Editing a minibinder against the YjcQ protein

The target is the YjcQ protein, with this sequence: MDDLTKEQQQLLTLMYKEILNRQPALSMEKANKFKNSDQLIELFSLDMSSDYASELCWKLESRGYITCYRGDDLANDISLCDKTIIYMENKFTNGVKDVLSFLSNFF

The starting design is a 92-residue minibinder: MRGLSEADKAELYRLLLELLRAEFSGDASDAGRARRERAHADLERFLNEKASPRIKNIAQLIAIEIRRSADMYSESDADEILQMIIRVLEAN

In silico complex, binder last:
Amino acid sequence: MDDLTKEQQQLLTLMYKEILNRQPALSMEKANKFKNSDQLIELFSLDMSSDYASELCWKLESRGYITCYRGDDLANDISLCDKTIIYMENKFTNGVKDVLSFLSNFF
Amino acid sequence: MRGLSEADKAELYRLLLELLRAEFSGDASDAGRARRERAHADLERFLNEKASPRIKNIAQLIAIEIRRSADMYSESDADEILQMIIRVLEAN
């Protein structure tokens, strides 16, 4: 993820957190679904415009971190790609200490 | 930690320490399970009532990972990990 800004990495991390939060009740297939970029703003209380959030998603998609479709000036049907999930899983191999080290660099 | 009084910060850290101790205790009994569920519920209630969205997001990720990695640590690790958490939260 060295080719991403801190803001882009933060968004991917928040999406990953939400997937983990959903999984006790949902499979990964169902947990890894976000309606659109406006939902991301609402879900995570992001301080950005709708257009800015859509552009972030399109950049992440262009670099292979998420899939989505363009429509209605939004990024729609958003999911983390496998490489992103694998990266997050491997990043936190030592559990909460790794999460805290990661968070100290980005939040 | 915008919007939190010193008393609220102290309560947040107390709740996090109890969560760490409950999860890292290794107590497989019904009492141990109840302690862990109570700790998560109390923290979630606090975050919903008092925390900014930013702090809530950070603390929720931490709580999830405390549970997911509980078997890697013991109760004696709780104080060290709490200090790491405090540094993260106070920077935000």

Every structure and binding outcome here comes from computation, and nothing has been measured.

Problem. Binder Ser69, in helix 3, touches target Gly95 and hydrogen-bonds to the Val96 backbone. Binder Tyr73, in a loop, hydrogen-bonds to the backbone of target Asn94 and rests on Val96 and Lys97. How does a variant with p.Ser69Thr and p.Tyr73Phe compare with the start?

Solution. It scores below the start, which remains the baseline, the best design so far. No reliable bound arrangement is predicted. Phenylalanine lacks tyrosine's hydroxyl and threonine adds a branch near the backbone, so either edit could disturb a hydrogen bond.

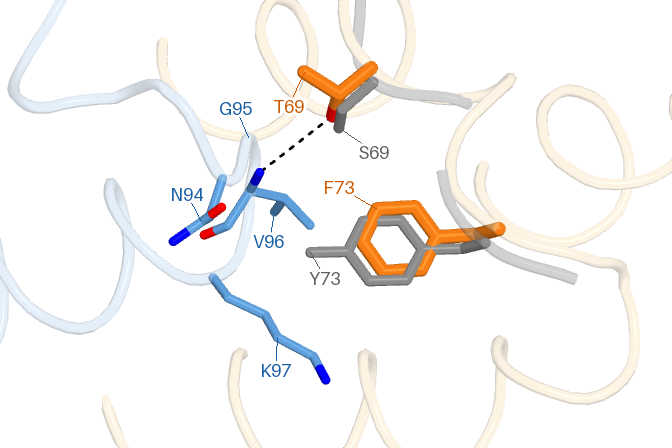
The edits p.Ser69Thr and p.Tyr73Phe, with old side chains in gray, new ones in orange, and target Asn94, Gly95, Val96 and Lys97 in blue. Each close-up shows one of several predicted models, with close polar atoms joined by dashes; some don't hold up in repeat predictions, and the text doesn't count them.

Problem. Binder Ile62, in helix 3, lies against target Leu100 and Leu103. What does p.Ile62Phe do?

Solution. Computed binding goes down, and the binder's placement becomes uncertain. A rigid ring may fit poorly against these two leucines, even though it is hydrophobic.

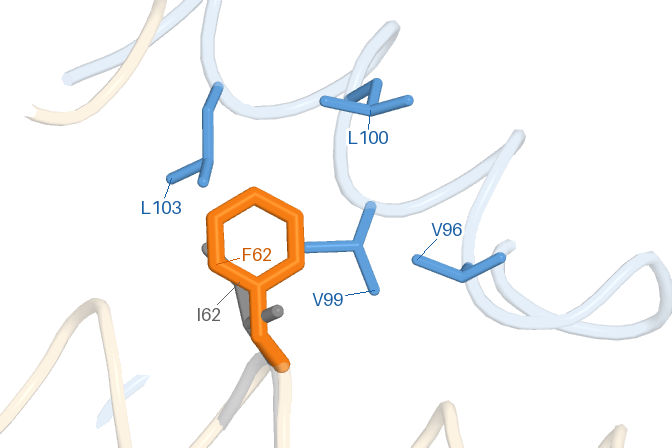
The edit p.Ile62Phe beside target Val96, Val99, Leu100 and Leu103.

Problem. In binder helix 3, Arg54 only grazes target Gln10, Phe106 and Phe107, while Glu65 sits on target Val96 and Val99. What follows from p.Arg54His with p.Glu65Phe?

Solution. Computed binding goes up sharply, and both edits enter the baseline. Binder His54 rests on target Phe107. Binder Phe65 keeps both valines and also reaches target Tyr16, Leu20, Phe92 and Gly95, while a few contacts shift elsewhere. Replacing a charge with a ring on this largely nonpolar patch plausibly helps, though this variant alone cannot divide the credit.

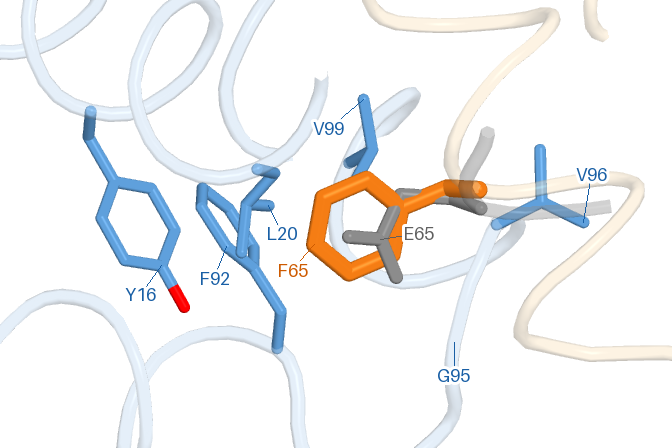
The edit p.Glu65Phe among target Tyr16, Leu20, Phe92, Gly95, Val96 and Val99.

Problem. Binder Phe65 now covers that patch, and binder Glu80, in helix 4, forms a salt bridge with target Lys97. How do p.Phe65Glu and p.Glu80Gly fare together?

Solution. The variant scores far below the baseline and has no dependable docking. It returns a charge to the nonpolar patch, removes the lysine's partner and puts flexible glycine in a helix, any of which could contribute.

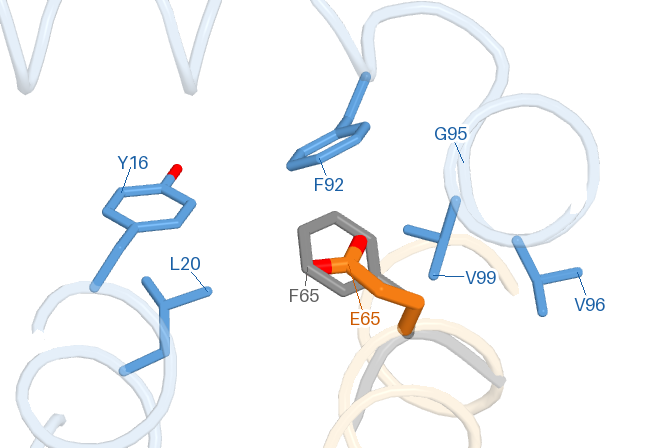
The edit p.Phe65Glu, overlaid on the baseline pose, near target Tyr16, Leu20, Phe92, Val96 and Val99.

Problem. Binder Tyr73 bonds to the backbone of target Asn94 and leans on Lys97. Binder Val88, in helix 4, meets target Leu100 and Leu103. What is the effect of p.Tyr73Asn with p.Val88Ser?

Solution. The pair is predicted to destabilize the complex greatly, leaving the new contacts unresolved. Asparagine may be too short to stand in for tyrosine, and polar serine is probably a poor partner for leucines.

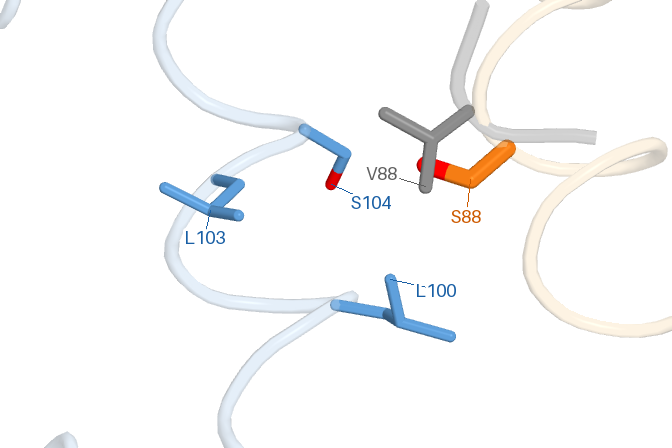
The edit p.Val88Ser beside target Leu100, Leu103 and Ser104.

Problem. Binder Gln60, in helix 3, hydrogen-bonds to target Lys17, and binder Met84, in helix 4, lies along target Lys97 and Leu100. What happens with p.Gln60Arg and p.Met84Arg?

Solution. Computed binding goes down steeply, and no trustworthy pose emerges. Each edit brings a positive charge toward a target lysine, so repulsion is a reasonable guess at either site.

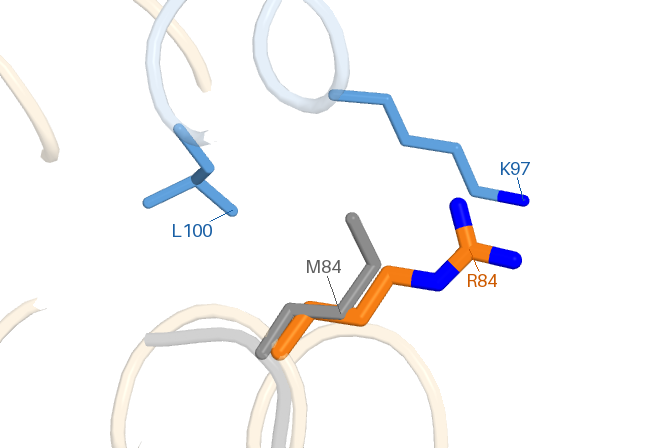
The edit p.Met84Arg, overlaid on the baseline pose, with target Lys97 and Leu100.

Problem. Binder Ile62 contacts target Leu100 and Leu103. Where does p.Ile62Gln leave the design?

Solution. It scores far below the baseline. Binder Gln62 keeps target Leu100 but loses Leu103, and binder Phe65 loses target Gly95, although a few contacts appear elsewhere. A polar amide probably suits the leucines poorly. Taken with the phenylalanine variant, this suggests that both shape and nonpolar character matter here.

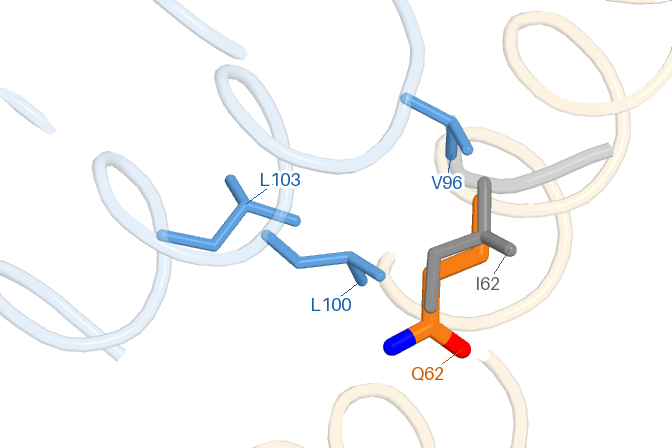
The edit p.Ile62Gln facing target Val96, Leu100 and Leu103.

Problem. Binder Phe65 spans the patch around target Tyr16, Phe92 and Val99, and binder Ile81, in helix 4, touches target Val96 and Lys97. What do p.Phe65Ser and p.Ile81Met do together?

Solution. Computed binding is about unchanged, and neither edit is kept. Binder Ser65 touches only target Val99, binder Met81 keeps the isoleucine's partners, and the salt bridge from binder Glu80 to target Lys97 disappears. The contacts do not explain why so much can be lost at no apparent cost.

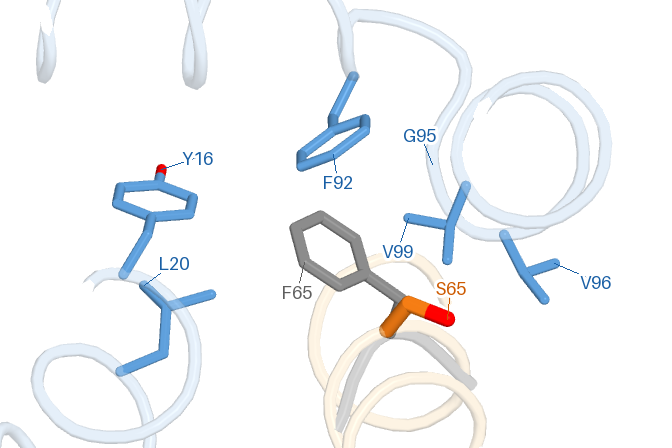
The edit p.Phe65Ser with target Tyr16, Leu20, Phe92, Gly95, Val96 and Val99.

Problem. Binder Ile85, in helix 4, rests on target Leu100, and the binder's last residue, Asn92, brushes target Phe107. How does a variant with p.Ile85Trp and p.Asn92Phe score?

Solution. It scores far below the baseline and cannot be placed on the target with certainty. Tryptophan may be too bulky for the space beside target Leu100, but the terminal edit could share the blame.

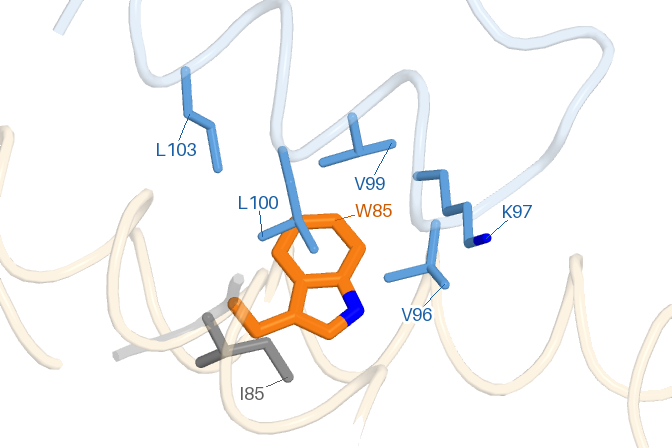
The edit p.Ile85Trp, overlaid on the baseline pose, near target Val96, Lys97, Val99, Leu100 and Leu103.

Problem. Binder Arg68, in helix 3, lies against target Leu20. What comes of p.Arg68Ile?

Solution. The variant scores about level with the baseline, so arginine stays. Binder Ile68 hardly reaches target Leu20, while binder Ile66, Ser69 and Asn92 pick up contacts. The arginine's charge seems to matter little.

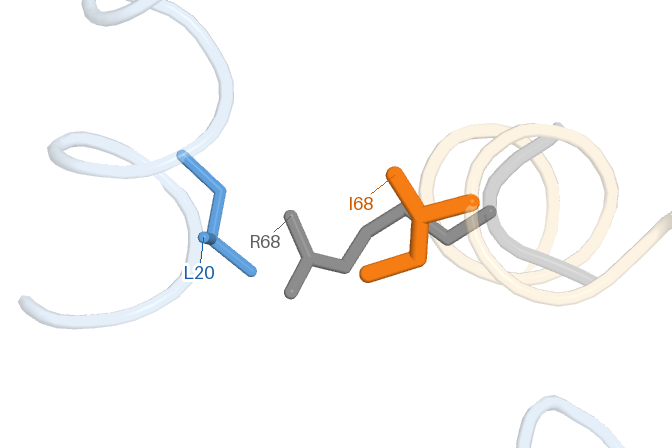
The edit p.Arg68Ile next to target Leu20.

Problem. Binder Phe65 contacts target Tyr16, Leu20, Phe92, Gly95, Val96 and Val99. What does p.Phe65Glu do alone, with binder His54 still in place?

Solution. Computed binding goes down a long way. Binder Glu65 forms a salt bridge with target Lys17 but keeps only the two valines from the patch. This isolates the value of phenylalanine over glutamate, and suggests that the bridge cannot repay the cost of a charge in nonpolar surroundings.

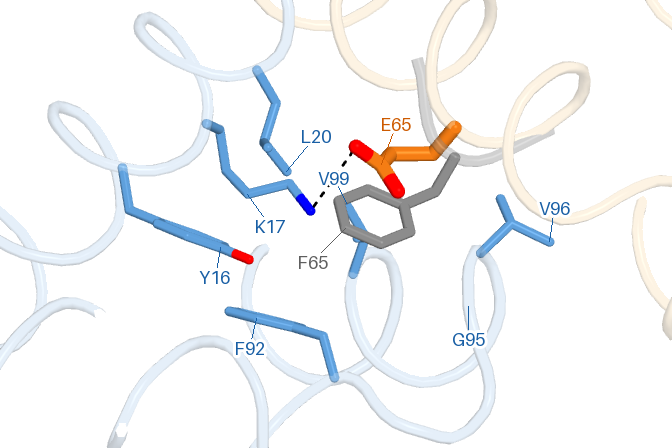
The edit p.Phe65Glu among target Tyr16, Lys17, Leu20, Phe92, Val96 and Val99.

Problem. Binder Asn57, in helix 3, touches target Leu14 and hydrogen-bonds to target Lys17 and the Phe44 backbone. What is predicted for p.Asn57Phe?

Solution. The edit is predicted to destabilize the complex severely, and the binder finds no well-defined position. A phenyl ring can make neither hydrogen bond and needs more room, which probably outweighs any appeal of the nearby leucine.

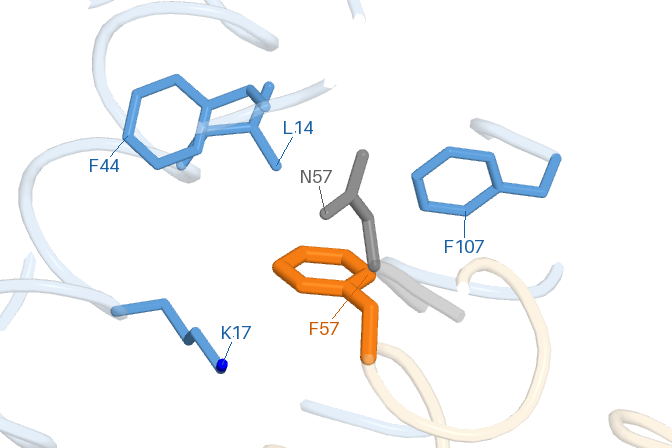
The edit p.Asn57Phe with target Leu14, Lys17, Phe44 and Phe107.

Problem. Binder Tyr73 lies on target Lys97 and bonds to the Asn94 backbone. How does p.Tyr73Glu compare?

Solution. It scores far below the baseline, with no reliable contacts to inspect. Glutamate could in principle pair with the lysine, but its side chain cannot donate a hydrogen bond or offer a flat ring, and those features may matter more.

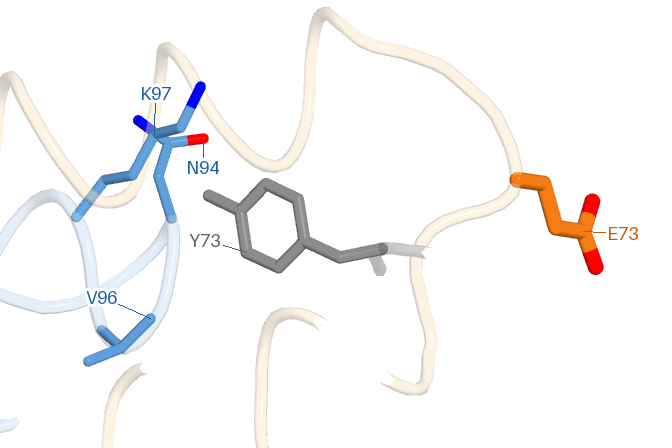
The edit p.Tyr73Glu, overlaid on the baseline pose, beside target Asn94, Val96 and Lys97.

Problem. Binder Gln60 makes a hydrogen bond to target Lys17. What follows from p.Gln60Glu?

Solution. Computed binding goes up, and the edit joins the baseline. Binder Glu60 forms a salt bridge with the same lysine. Glutamate has nearly the shape of glutamine, so it likely adds charge attraction without disturbing the fit.

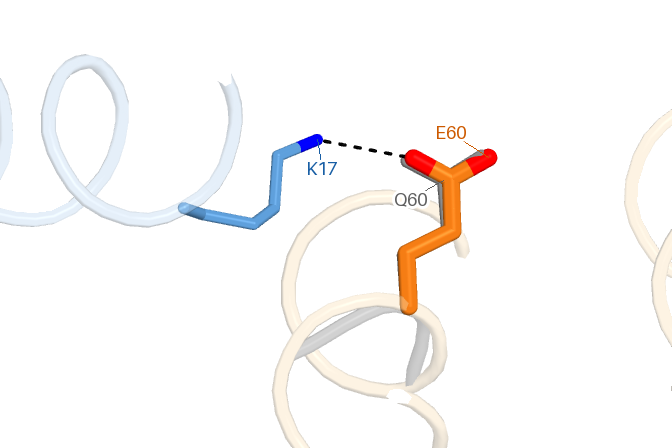
The edit p.Gln60Glu facing target Lys17.

Problem. Binder Ile58, in helix 3, touches target Leu103 and Phe107. How does p.Ile58Trp fare?

Solution. The variant scores above the baseline and replaces it. Binder Trp58 keeps both partners and adds target Gln10, Thr13, Leu14 and Phe106, while binder Val88 and Asn92 gain contact with target Phe107. The broad indole ring appears to fill space between the target's first helix and its C-terminal end that isoleucine leaves open.

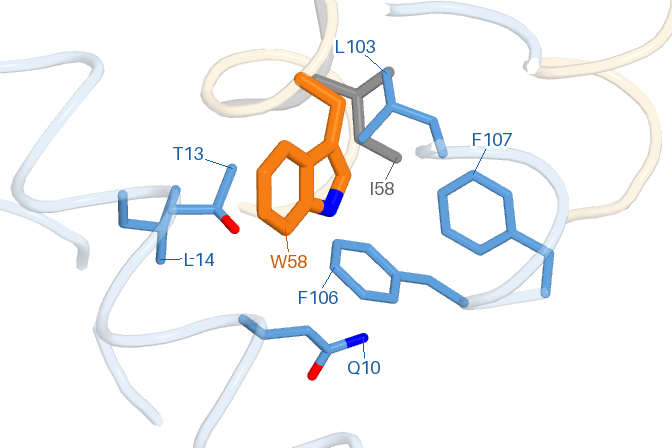
The edit p.Ile58Trp among target Gln10, Thr13, Leu14, Leu103, Phe106 and Phe107.

Problem. Binder Asn57 still sits on target Leu14 and bonds to target Lys17 and the Phe44 backbone. What does p.Asn57His do?

Solution. Computed binding goes down heavily, and the docking is uncertain. Histidine can form hydrogen bonds, so polarity alone seems insufficient. As with phenylalanine, a ring probably cannot reproduce the geometry of the small amide.

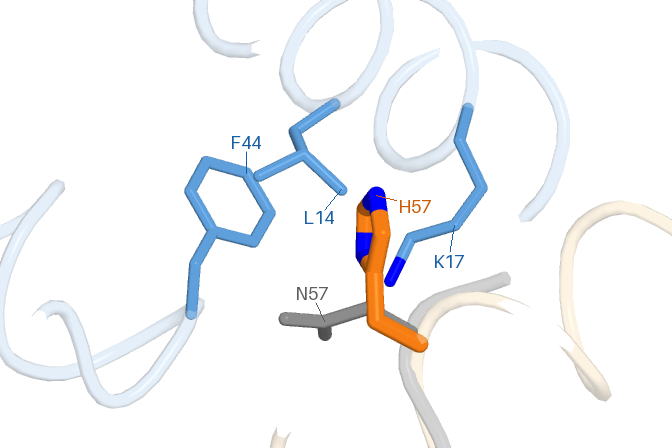
The edit p.Asn57His, overlaid on the baseline pose, with target Leu14, Lys17 and Phe44.

Problem. Binder Tyr73 retains its contacts with target Lys97 and the Asn94 backbone. What is the effect of p.Tyr73Arg?

Solution. The edit is predicted to destabilize the complex strongly, and no convincing bound structure results. Arginine can donate hydrogen bonds, but it is flexible and may be repelled by the lysine. Since both charges fare badly here, the site likely favors tyrosine's particular pairing of ring and hydroxyl.

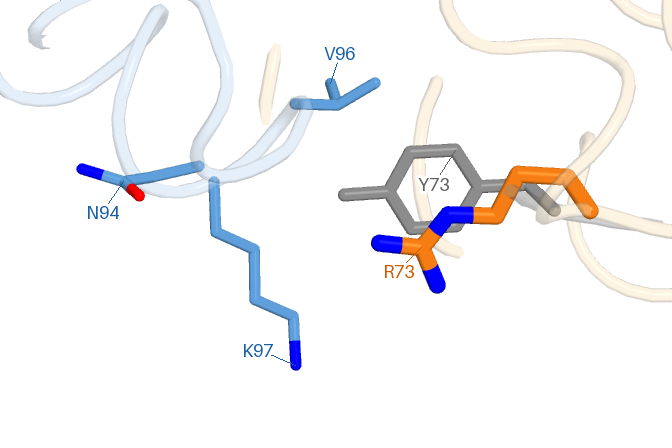
The edit p.Tyr73Arg near target Asn94, Val96 and Lys97.

Problem. Binder Ala91, at the end of helix 4, makes only glancing contact with target Phe107. What happens with p.Ala91Met?

Solution. Computed binding holds about steady, and alanine is retained. Binder Met91 reaches target Ser104 and Phe107, and binder Asn57 gains packing against target Phe44. Contacts near the binder's terminus may be too exposed or mobile to add much.

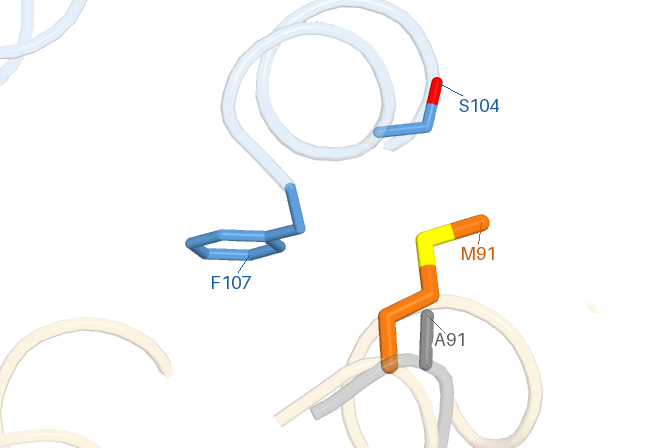
The edit p.Ala91Met beside target Ser104 and Phe107.

Problem. Binder Phe65 still covers target Tyr16, Leu20, Phe92, Gly95, Val96 and Val99. How does p.Phe65Leu score?

Solution. It scores far below the baseline. Binder Leu65 reaches only target Phe92 and Val99, and binder Asn57 loses its hydrogen bond to target Lys17. Reduced coverage may contribute, but it cannot be the whole explanation, because the variant with binder Ser65 and Met81 covers less and scores level with its own baseline.

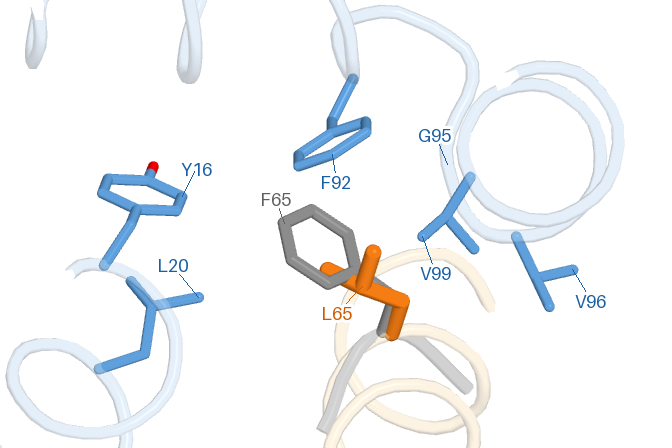
The edit p.Phe65Leu with target Tyr16, Leu20, Phe92, Gly95, Val96 and Val99.

The best design overall carries p.Arg54His, p.Ile58Trp, p.Gln60Glu and p.Glu65Phe. It scores far above the start, and its interface is predicted with confidence. Its sequence is: MRGLSEADKAELYRLLLELLRAEFSGDASDAGRARRERAHADLERFLNEKASPHIKNWAELIAIFIRRSADMYSESDADEILQMIIRVLEAN

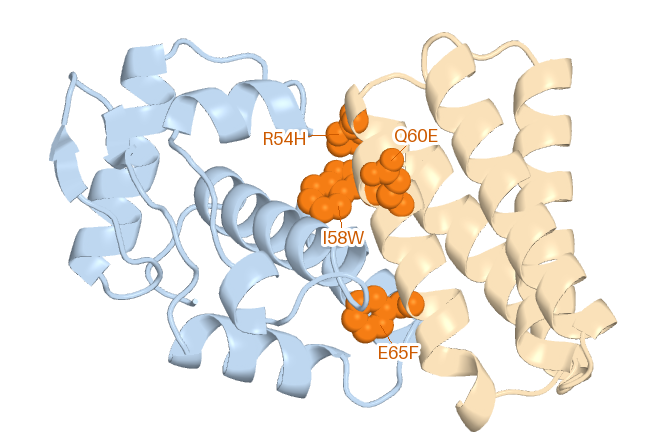
The whole final complex, with the target in pale blue, the binder in pale orange and the side chains that differ from the start as orange spheres.

Against this target, the predictions favor a binder whose helix 3 carries most of the interface, supported by the following loop and helix 4. Two aromatic binder residues stand out: Trp58, which reaches from target Leu14 to Phe107, and Phe65, which covers the patch around target Tyr16, Leu20, Phe92 and Val99. Glutamate and leucine are strongly disfavored at binder position 65, while serine is tolerated in the one setting tried, alongside binder Met81. Binder His54 is never tested alone.

Around target Lys17, the predictions favor precise polar partners: the small amide of binder Asn57 and the negative charge of binder Glu60. In the binder's loop they favor Tyr73, bonded to the backbone of target Asn94, as every variant that replaces it scores lower. Along target Leu100 they favor moderate nonpolar side chains. That evidence is clearest for binder Ile62, since binder Met84, Ile85 and Val88 change only in paired edits.

The choices to avoid in the binder are rings at position 57, phenylalanine or glutamine at 62, either charge at 73, and probably positive charges facing target Lys17 or Lys97. The edits tried at binder positions 68 and 91 make little difference, and added contacts alone do not guarantee that computed binding goes up.